# Redesigning a nanobody against a DUF551 protein

The target was a DUF551 domain-containing protein from Pasteurellaceae.

Target sequence: MESPELVEHNGWIKCTDKLPTLRPTGSSTWVLLWGLEEETDNEETMFQGFMFKGGIFYSESGKCHQVTHWQPLPSPPVTK

Starting nanobody, numbered sequentially rather than by an antibody scheme: QVQLQESGGGLVQAGGSLRLSCAASGTSVSSLSFGWYRQAPGKERELVAGIFRLGSTFYADSVKSRFTISRDNAKNTVYLQMNSLKPEDTAVYYCAASYRRLLETVYWGQGTQVTVSS

Predicted complex (target, then binder):
């Protein structure tokens, strides 16, 4: 039986429940993030980034301000 | 074909500085993201610094404030300035390039040895 909380998250994983797996090089793969990308942002949004050793998230904008959820990037579409 | 050639490694005493260079050919460095990785004997290769295609930078905590990654588009070269070197920084250093995202490496240099003596 599946937990209702997992269904309600629509594929998002709370960072307090589980963090992305780090590769031996010290970073995760790129993932979808949910939270505040910049310190000045007032609205949570989806953006891409990765986690580095120490539990710190980065996007192309640099260190992320506040990340609460993540999920793996979707697999490429299947063609033919 | 993109090719990457590292240079600037060597033997240096603790507290010293070195500047590593990664010269690219076959493309412009302005269109790529770059990472510097290092691998000490018997250890996993680790990412120590990165520069995203759009110019923001990233550093591992173990090298933050001591290492600086930079890009010189005119010379088609990426640099790693390494200051306040410690014996723990001894490793082979590799330049790595990606088309879009840091960490999605498609090209590697052959490496340059950095040895820091106490």

All structures and effects on binding described here came from computational prediction, not laboratory measurement.

## Where CDR2 and CDR3 met the target

The first round tried S56M+L102I. The binder's Ser56, in CDR2, hydrogen-bonded to the backbone of target Glu60, while its Leu102, in CDR3, made a backbone hydrogen bond to target Trp30. Predicted binding was on par with the starting design, which remained the incumbent, the best design so far. Met56 rested against target Ser61, and Ile102 kept the backbone bond while reaching target Phe50.

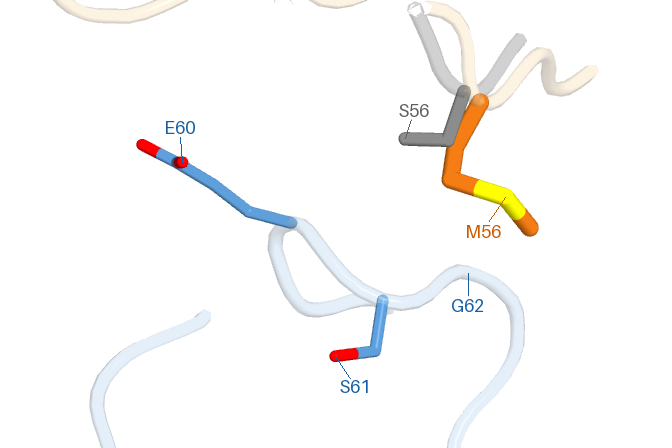
S56M near target Glu60, Ser61 and Gly62, with the old side chain gray, the new one orange and target residues blue. Throughout, dashed lines are the polar contacts of just the one model drawn; the text goes by what most predictions agree on, which may be fewer bonds.

Next came F58L, at a CDR2 phenylalanine that lay against target Phe52 and Tyr58. Swapped into the incumbent, it greatly boosted predicted binding and was kept. Leu58 held both contacts and added target Phe50, suggesting that it fitted among the three rings better than a fourth ring did. Elsewhere, binder Glu46 and Arg53 formed salt bridges with target Lys53 and Glu60, respectively, and binder Phe52 reached target Tyr58. Binder Ser56 moved its hydrogen bond to the backbone of target Ser61, and binder Leu103 left target Trp30.

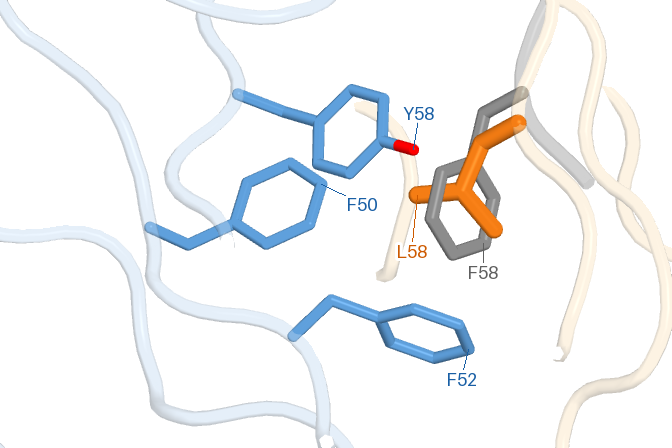
F58L beside target Phe50, Phe52 and Tyr58.

Round three tested L102I alone, at the binder residue whose backbone bonded to target Trp30. The model suggested lower affinity than before, so leucine stayed. Ile102 retained the bond and added target Phe50, and binder Leu103 regained target Trp30. These extra contacts did not explain the decline.

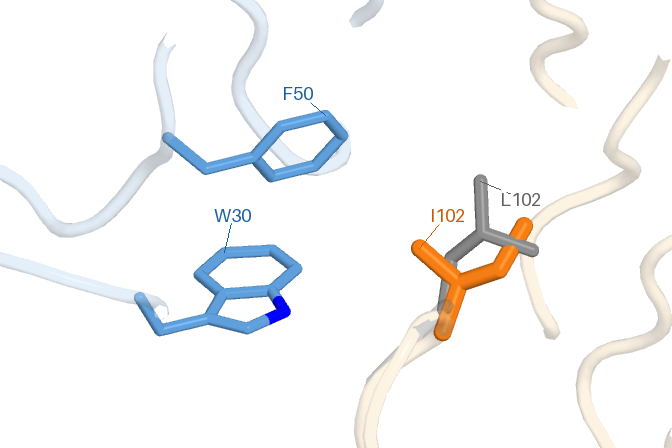
L102I beside target Trp30 and Phe50.

## CDR2 and the patch around target Glu60

F52L replaced the binder's Phe52, whose ring lay against target Trp30, Phe50, Tyr58, Ser59 and Glu60. The substitution appeared detrimental to predicted binding and was dropped. Leu52 only grazed target Phe50, Ser59, Glu60 and Gly62, probably because it could not span a patch suited to a broad, flat ring.

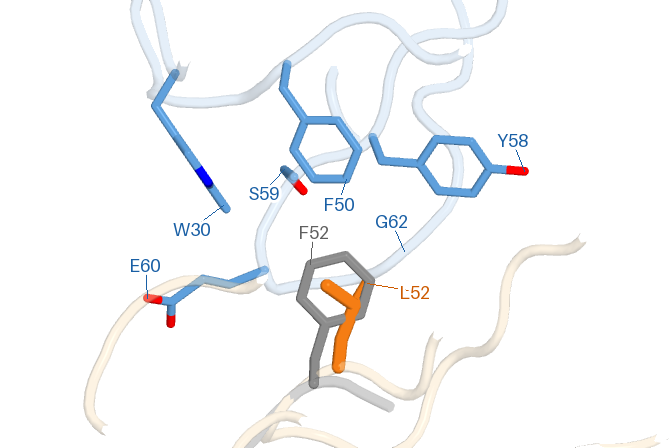
F52L among target Trp30, Phe50, Tyr58, Ser59 and Glu60.

Round five, F52Q+S56Y, changed that same ring along with the serine bonded to the backbone of target Ser61. Computed affinity declined, and the incumbent stood. Gln52 retained only target Glu60, while Tyr56 spread over target Tyr58, Glu60, Ser61 and Gly62 and bonded to the backbone of Ser59. Other contacts shifted, and the salt bridge to target Lys53 vanished. The tyrosine may have been unable to make up for the lost aromatic packing.

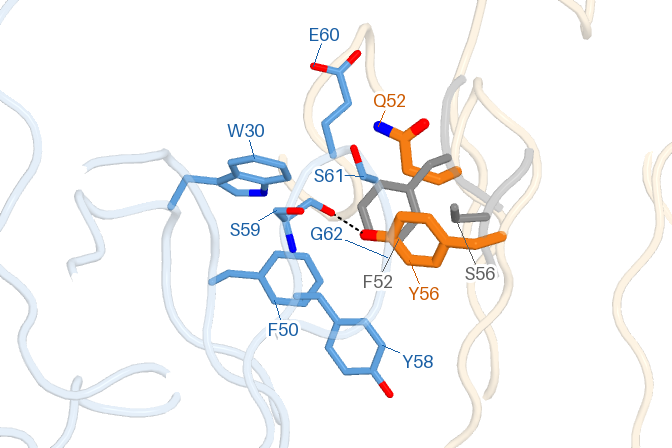
F52Q+S56Y with target Trp30, Phe50 and Tyr58 through Gly62.

R53E+L58I altered the binder arginine paired with target Glu60 and the leucine seated among target Phe50, Phe52 and Tyr58. Predicted binding was far worse than the incumbent's, and both were discarded. Ile58 touched the same rings, but Glu53 found no lasting partner, and binder Phe52 lost target Tyr58. Repulsion between the two glutamates was plausible, although isoleucine's different branching could also have mattered.

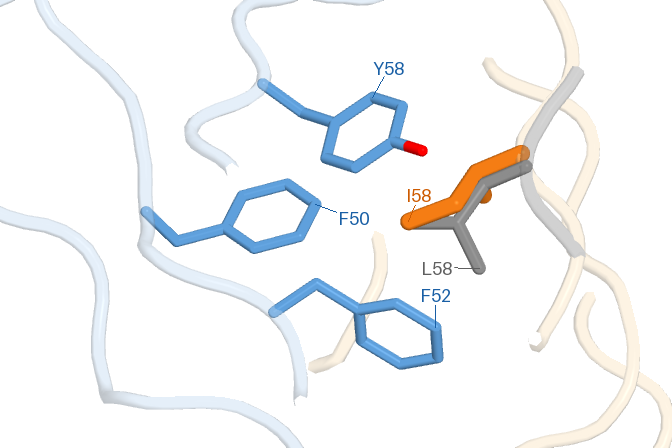
L58I beside target Phe50, Phe52 and Tyr58.

Round seven brought S56A+Y99E. Binder Ser56 bonded to the backbone of target Ser61, whereas Tyr99, in CDR3, had no stable target contact. Together the substitutions boosted predicted binding and became part of the incumbent. Ala56 merely brushed target Glu60, Ser61 and Gly62, and Glu99 remained unengaged. Binder Leu103 regained target Trp30, while binder Arg53 lost its salt bridge. Neither that bridge nor the serine's bond seemed essential, but the contacts did not reveal which substitution helped.

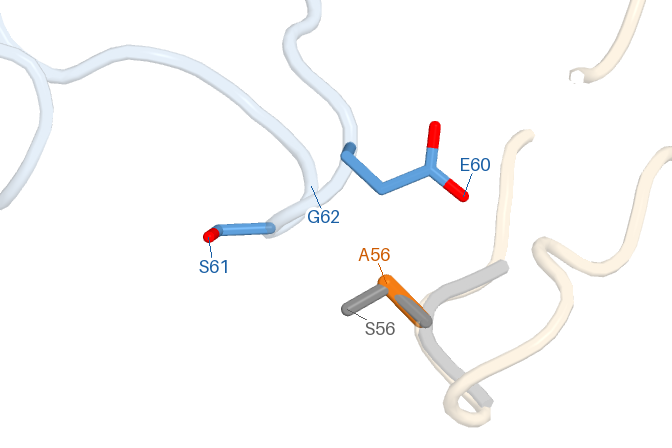
S56A beside target Glu60, Ser61 and Gly62.

## Both loops on the target's aromatic surface

F52L+R101H changed the binder's broadly packed Phe52 and its Arg101, which leaned on target Trp30 and hydrogen-bonded to target Gln48. The model put affinity far lower than before, so neither was kept. Leu52 held only target Phe50 and Glu60, and His101 scarcely reached Gln48. Despite new contacts around Glu60, the backbone bond to target Trp30 and the bridge to target Lys53 disappeared. Changing two of Trp30's partners at once probably loosened the wider interface.

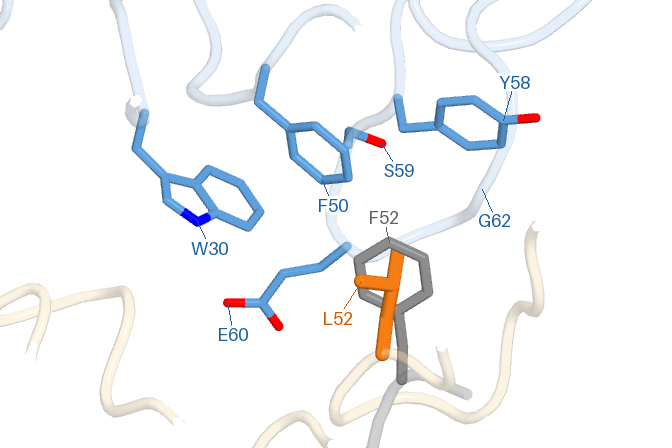
F52L with target Trp30, Phe50, Tyr58 and Glu60.

In round nine, L58W+L103S replaced two binder leucines: Leu58, against target Phe50, Phe52 and Tyr58, and Leu103, against target Ser27, Trp30 and Phe50. The pair appeared highly detrimental to predicted binding and was rejected. The model could not place the binder reliably, leaving no contacts to interpret. Crowding by the bulky tryptophan was one possible cause.

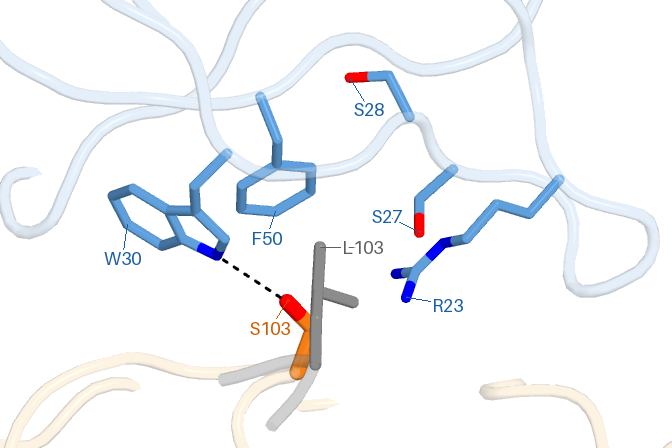
L103S near target Arg23, Ser27, Trp30 and Phe50.

A56S+L103P revisited Leu103 along with binder Ala56, which skimmed the target loop around Ser61. Computed affinity declined, leaving the incumbent in place. Ser56 recovered its bond to the Ser61 backbone and Pro103 kept the leucine's partners, but binder Phe52 lost target Trp30 and Ser59. Proline's rigid backbone or the restored serine might have disturbed the seating of that ring.

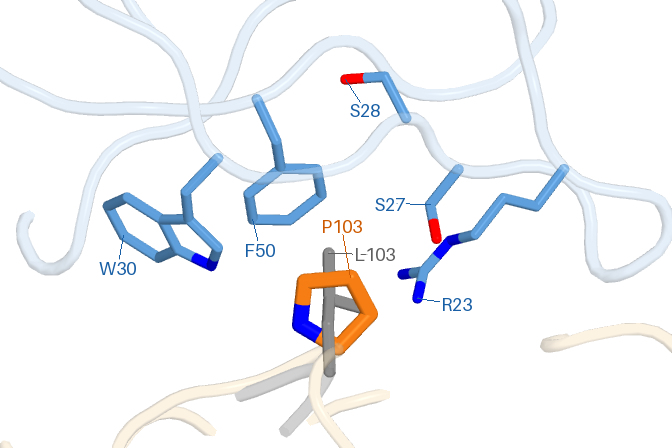
L103P near target Arg23, Ser27, Trp30 and Phe50.

Round eleven tried L58E+Y59N. Binder Leu58 sat in its aromatic cluster, and its neighbor Tyr59 lightly touched target Phe52 and Tyr58. Predicted binding fell far below the incumbent's, and the pair was dropped. No dependable arrangement of the complex emerged. Burying a charge among hydrophobic rings is usually costly, making Glu58 a likely but unproven cause.

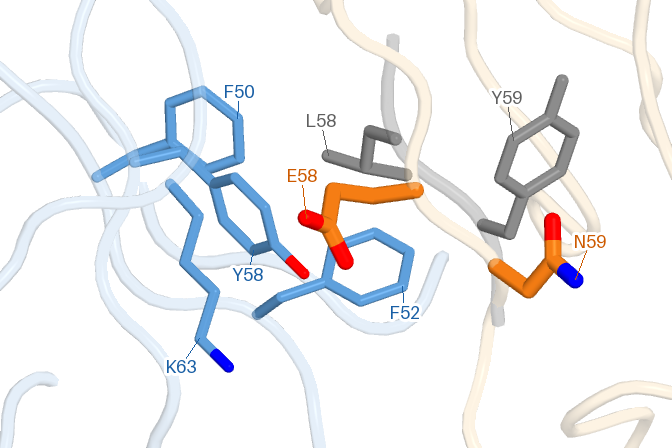
L58E+Y59N near target Phe50, Phe52, Tyr58 and Lys63.

F52L then returned alone, removing the ring that spanned target Trp30, Phe50 and Tyr58 through Glu60. In this newer incumbent it again impaired predicted binding and was not retained. Leu52 contacted just target Phe50 and Glu60, and binder Leu54 also settled against Glu60. The smaller footprint again seemed the likely explanation.

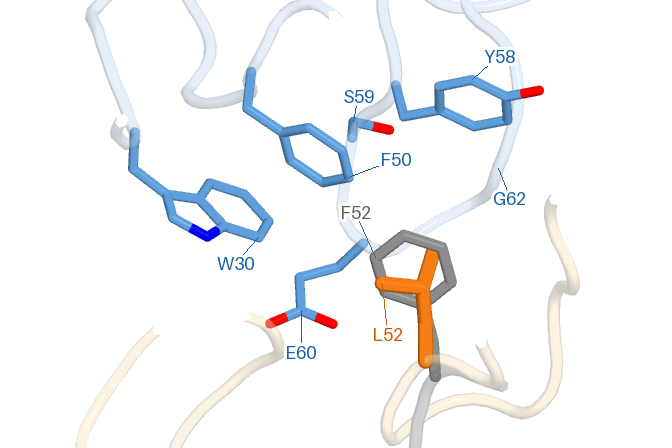
F52L beside target Trp30, Phe50, Tyr58, Ser59 and Glu60.

Y59S+R101N replaced binder Tyr59, at the fringe of target Phe52 and Tyr58, and binder Arg101, the partner of target Trp30 and Gln48. The model suggested reduced affinity, so the incumbent stayed. Ser59 kept the faint contacts. Asn101 still touched Trp30 but lacked the Gln48 bond, and binder Glu104 came away from Trp30. Asparagine was perhaps too short to do both of arginine's jobs, though its effect was not isolated.

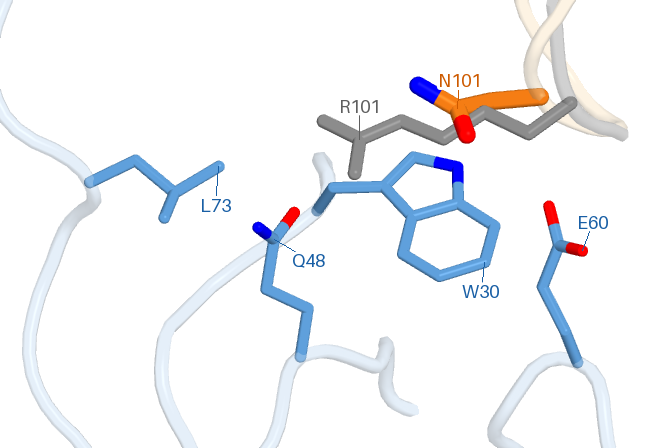
R101N with target Trp30, Gln48, Glu60 and Leu73.

Round fourteen, L58A+E104D, shortened the binder leucine in the aromatic cluster and the CDR3 glutamate resting on target Trp30. This appeared detrimental to modelled binding and was set aside. Ala58 kept target Phe52 and Tyr58 but missed Phe50, and Asp104 made no lasting contact. Binder Leu102 picked up target Phe50, but binder Phe52 lost target Tyr58 and the bridge to target Lys53 broke. Either shortened side chain may have lacked the necessary reach.

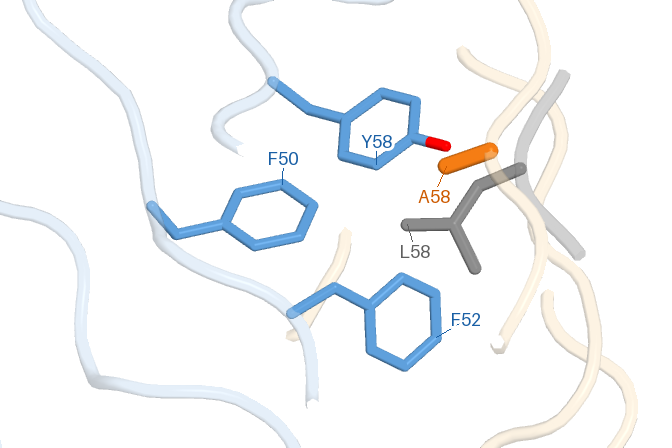
L58A beside target Phe50, Phe52 and Tyr58.

## Around target Trp30

L103G+T105E changed binder Leu103, which touched target Ser27, Trp30 and Phe50, and binder Thr105, which had no regular partner. Predicted affinity improved, and this variant became the incumbent. Gly103 gave up the packing and made a backbone hydrogen bond to target Arg23, while Glu105 stayed unengaged. Glycine's flexibility may have let CDR3 settle more comfortably, although the added charge could also have contributed.

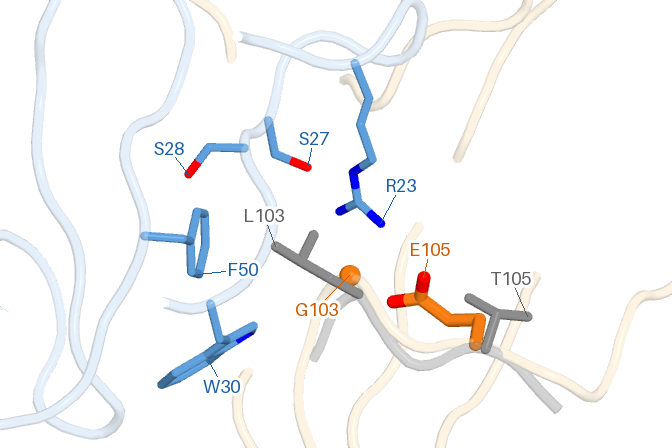
L103G+T105E near target Arg23, Ser27, Trp30 and Phe50.

F52Y added a hydroxyl to the binder ring lying against target Trp30, Phe50, Tyr58, Ser59 and Glu60. Predicted binding was far worse than the incumbent's, so phenylalanine stayed. Tyr52 bonded to the backbone of target Ser59 and touched Glu60 and Gly62, but lost all three aromatic partners. Binder Ala56 also lost target Ser61. Accommodating the hydroxyl apparently drew the ring off its hydrophobic seat.

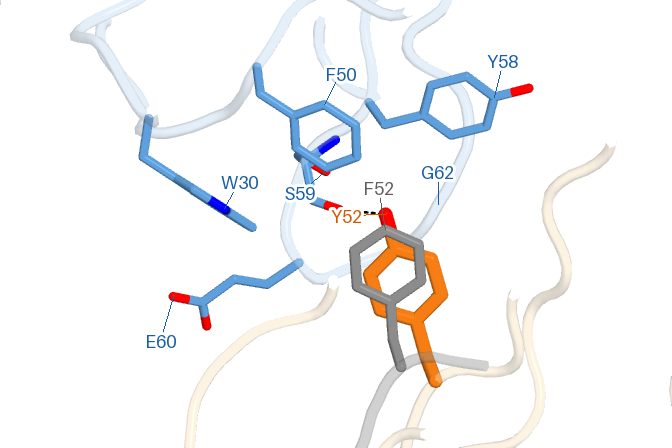
F52Y among target Trp30, Phe50, Tyr58, Ser59, Glu60 and Gly62.

## The edges of the interface

S31R+L54G changed Ser31 in CDR1 and Leu54 in CDR2, neither in sustained contact with the target. The pair left predicted binding essentially unaltered and was not adopted. Neither new residue engaged the target. Binder Arg53 regained its bridge to target Glu60, again suggesting that this pairing was worth little.

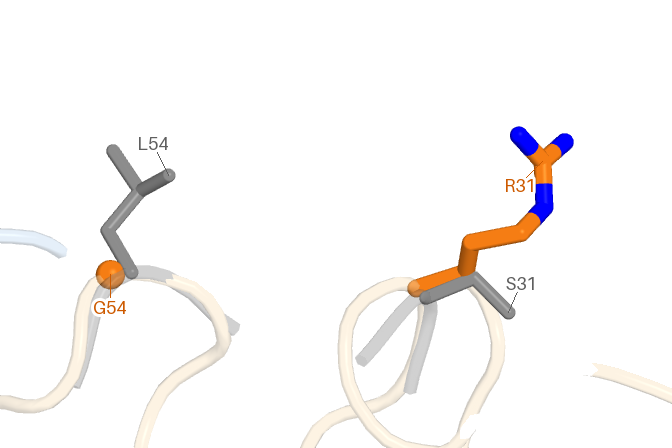
S31R+L54G, with no target residue close enough to draw.

L54G+V106P combined the same CDR2 substitution with one at Val106 in CDR3, which also lacked a stable target contact. The model left affinity about where it was, and the incumbent remained. Neither Gly54 nor Pro106 gained a partner, which probably explained the tolerance.

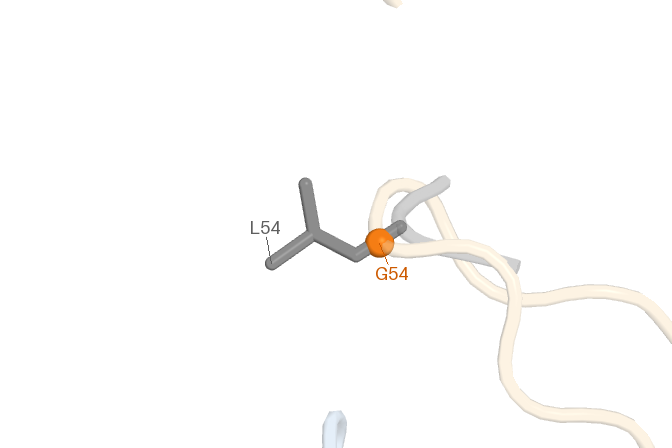
L54G, with no target residue near enough to show.

## The whole interface

The best design carried S56A+F58L+Y99E+L103G+T105E. It had a confidently modelled interface and was predicted to bind far better than the starting nanobody.

Final sequence: QVQLQESGGGLVQAGGSLRLSCAASGTSVSSLSFGWYRQAPGKERELVAGIFRLGATLYADSVKSRFTISRDNAKNTVYLQMNSLKPEDTAVYYCAASERRLGEEVYWGQGTQVTVSS

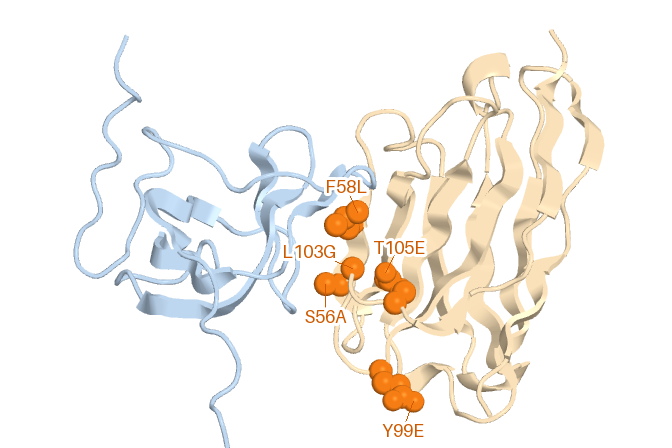
The final complex, with the target pale blue, the binder pale orange and side chains that differ from the start as orange spheres.

Above all, the predictions favored well-fitted hydrophobic side chains in CDR2. Binder position 52 did best as phenylalanine, spanning target Trp30, Phe50 and Tyr58. Position 58 did best as leucine, among target Phe50, Phe52 and Tyr58, and this was the only gain traced to a single substitution.

In CDR3, the favored design kept a long arginine at 101 for target Trp30 and Gln48, leucine at 102 with its backbone bond to Trp30, and glutamate at 104 against the same ring. Small residues suited binder positions 56 and 103, though each arrived with a glutamate whose contribution was unknown. The framework supplied further contacts that were never tested by substitution: binder Tyr37, Glu44 and Leu47 along target Pro24 and Thr25, binder Leu47 and Ala60 on target Phe52, and binder Glu46 opposite target Lys53.

The predictions argued against leucine or tyrosine at binder position 52 and isoleucine at 102. More tentatively, since they came in pairs, they disfavored glutamine at 52, an acid at 53, very large, tiny or charged residues at 58, shorter side chains at 101 or 104, and proline at 103. New hydrogen bonds and salt bridges did not rescue predicted binding when the aromatic packing was lost.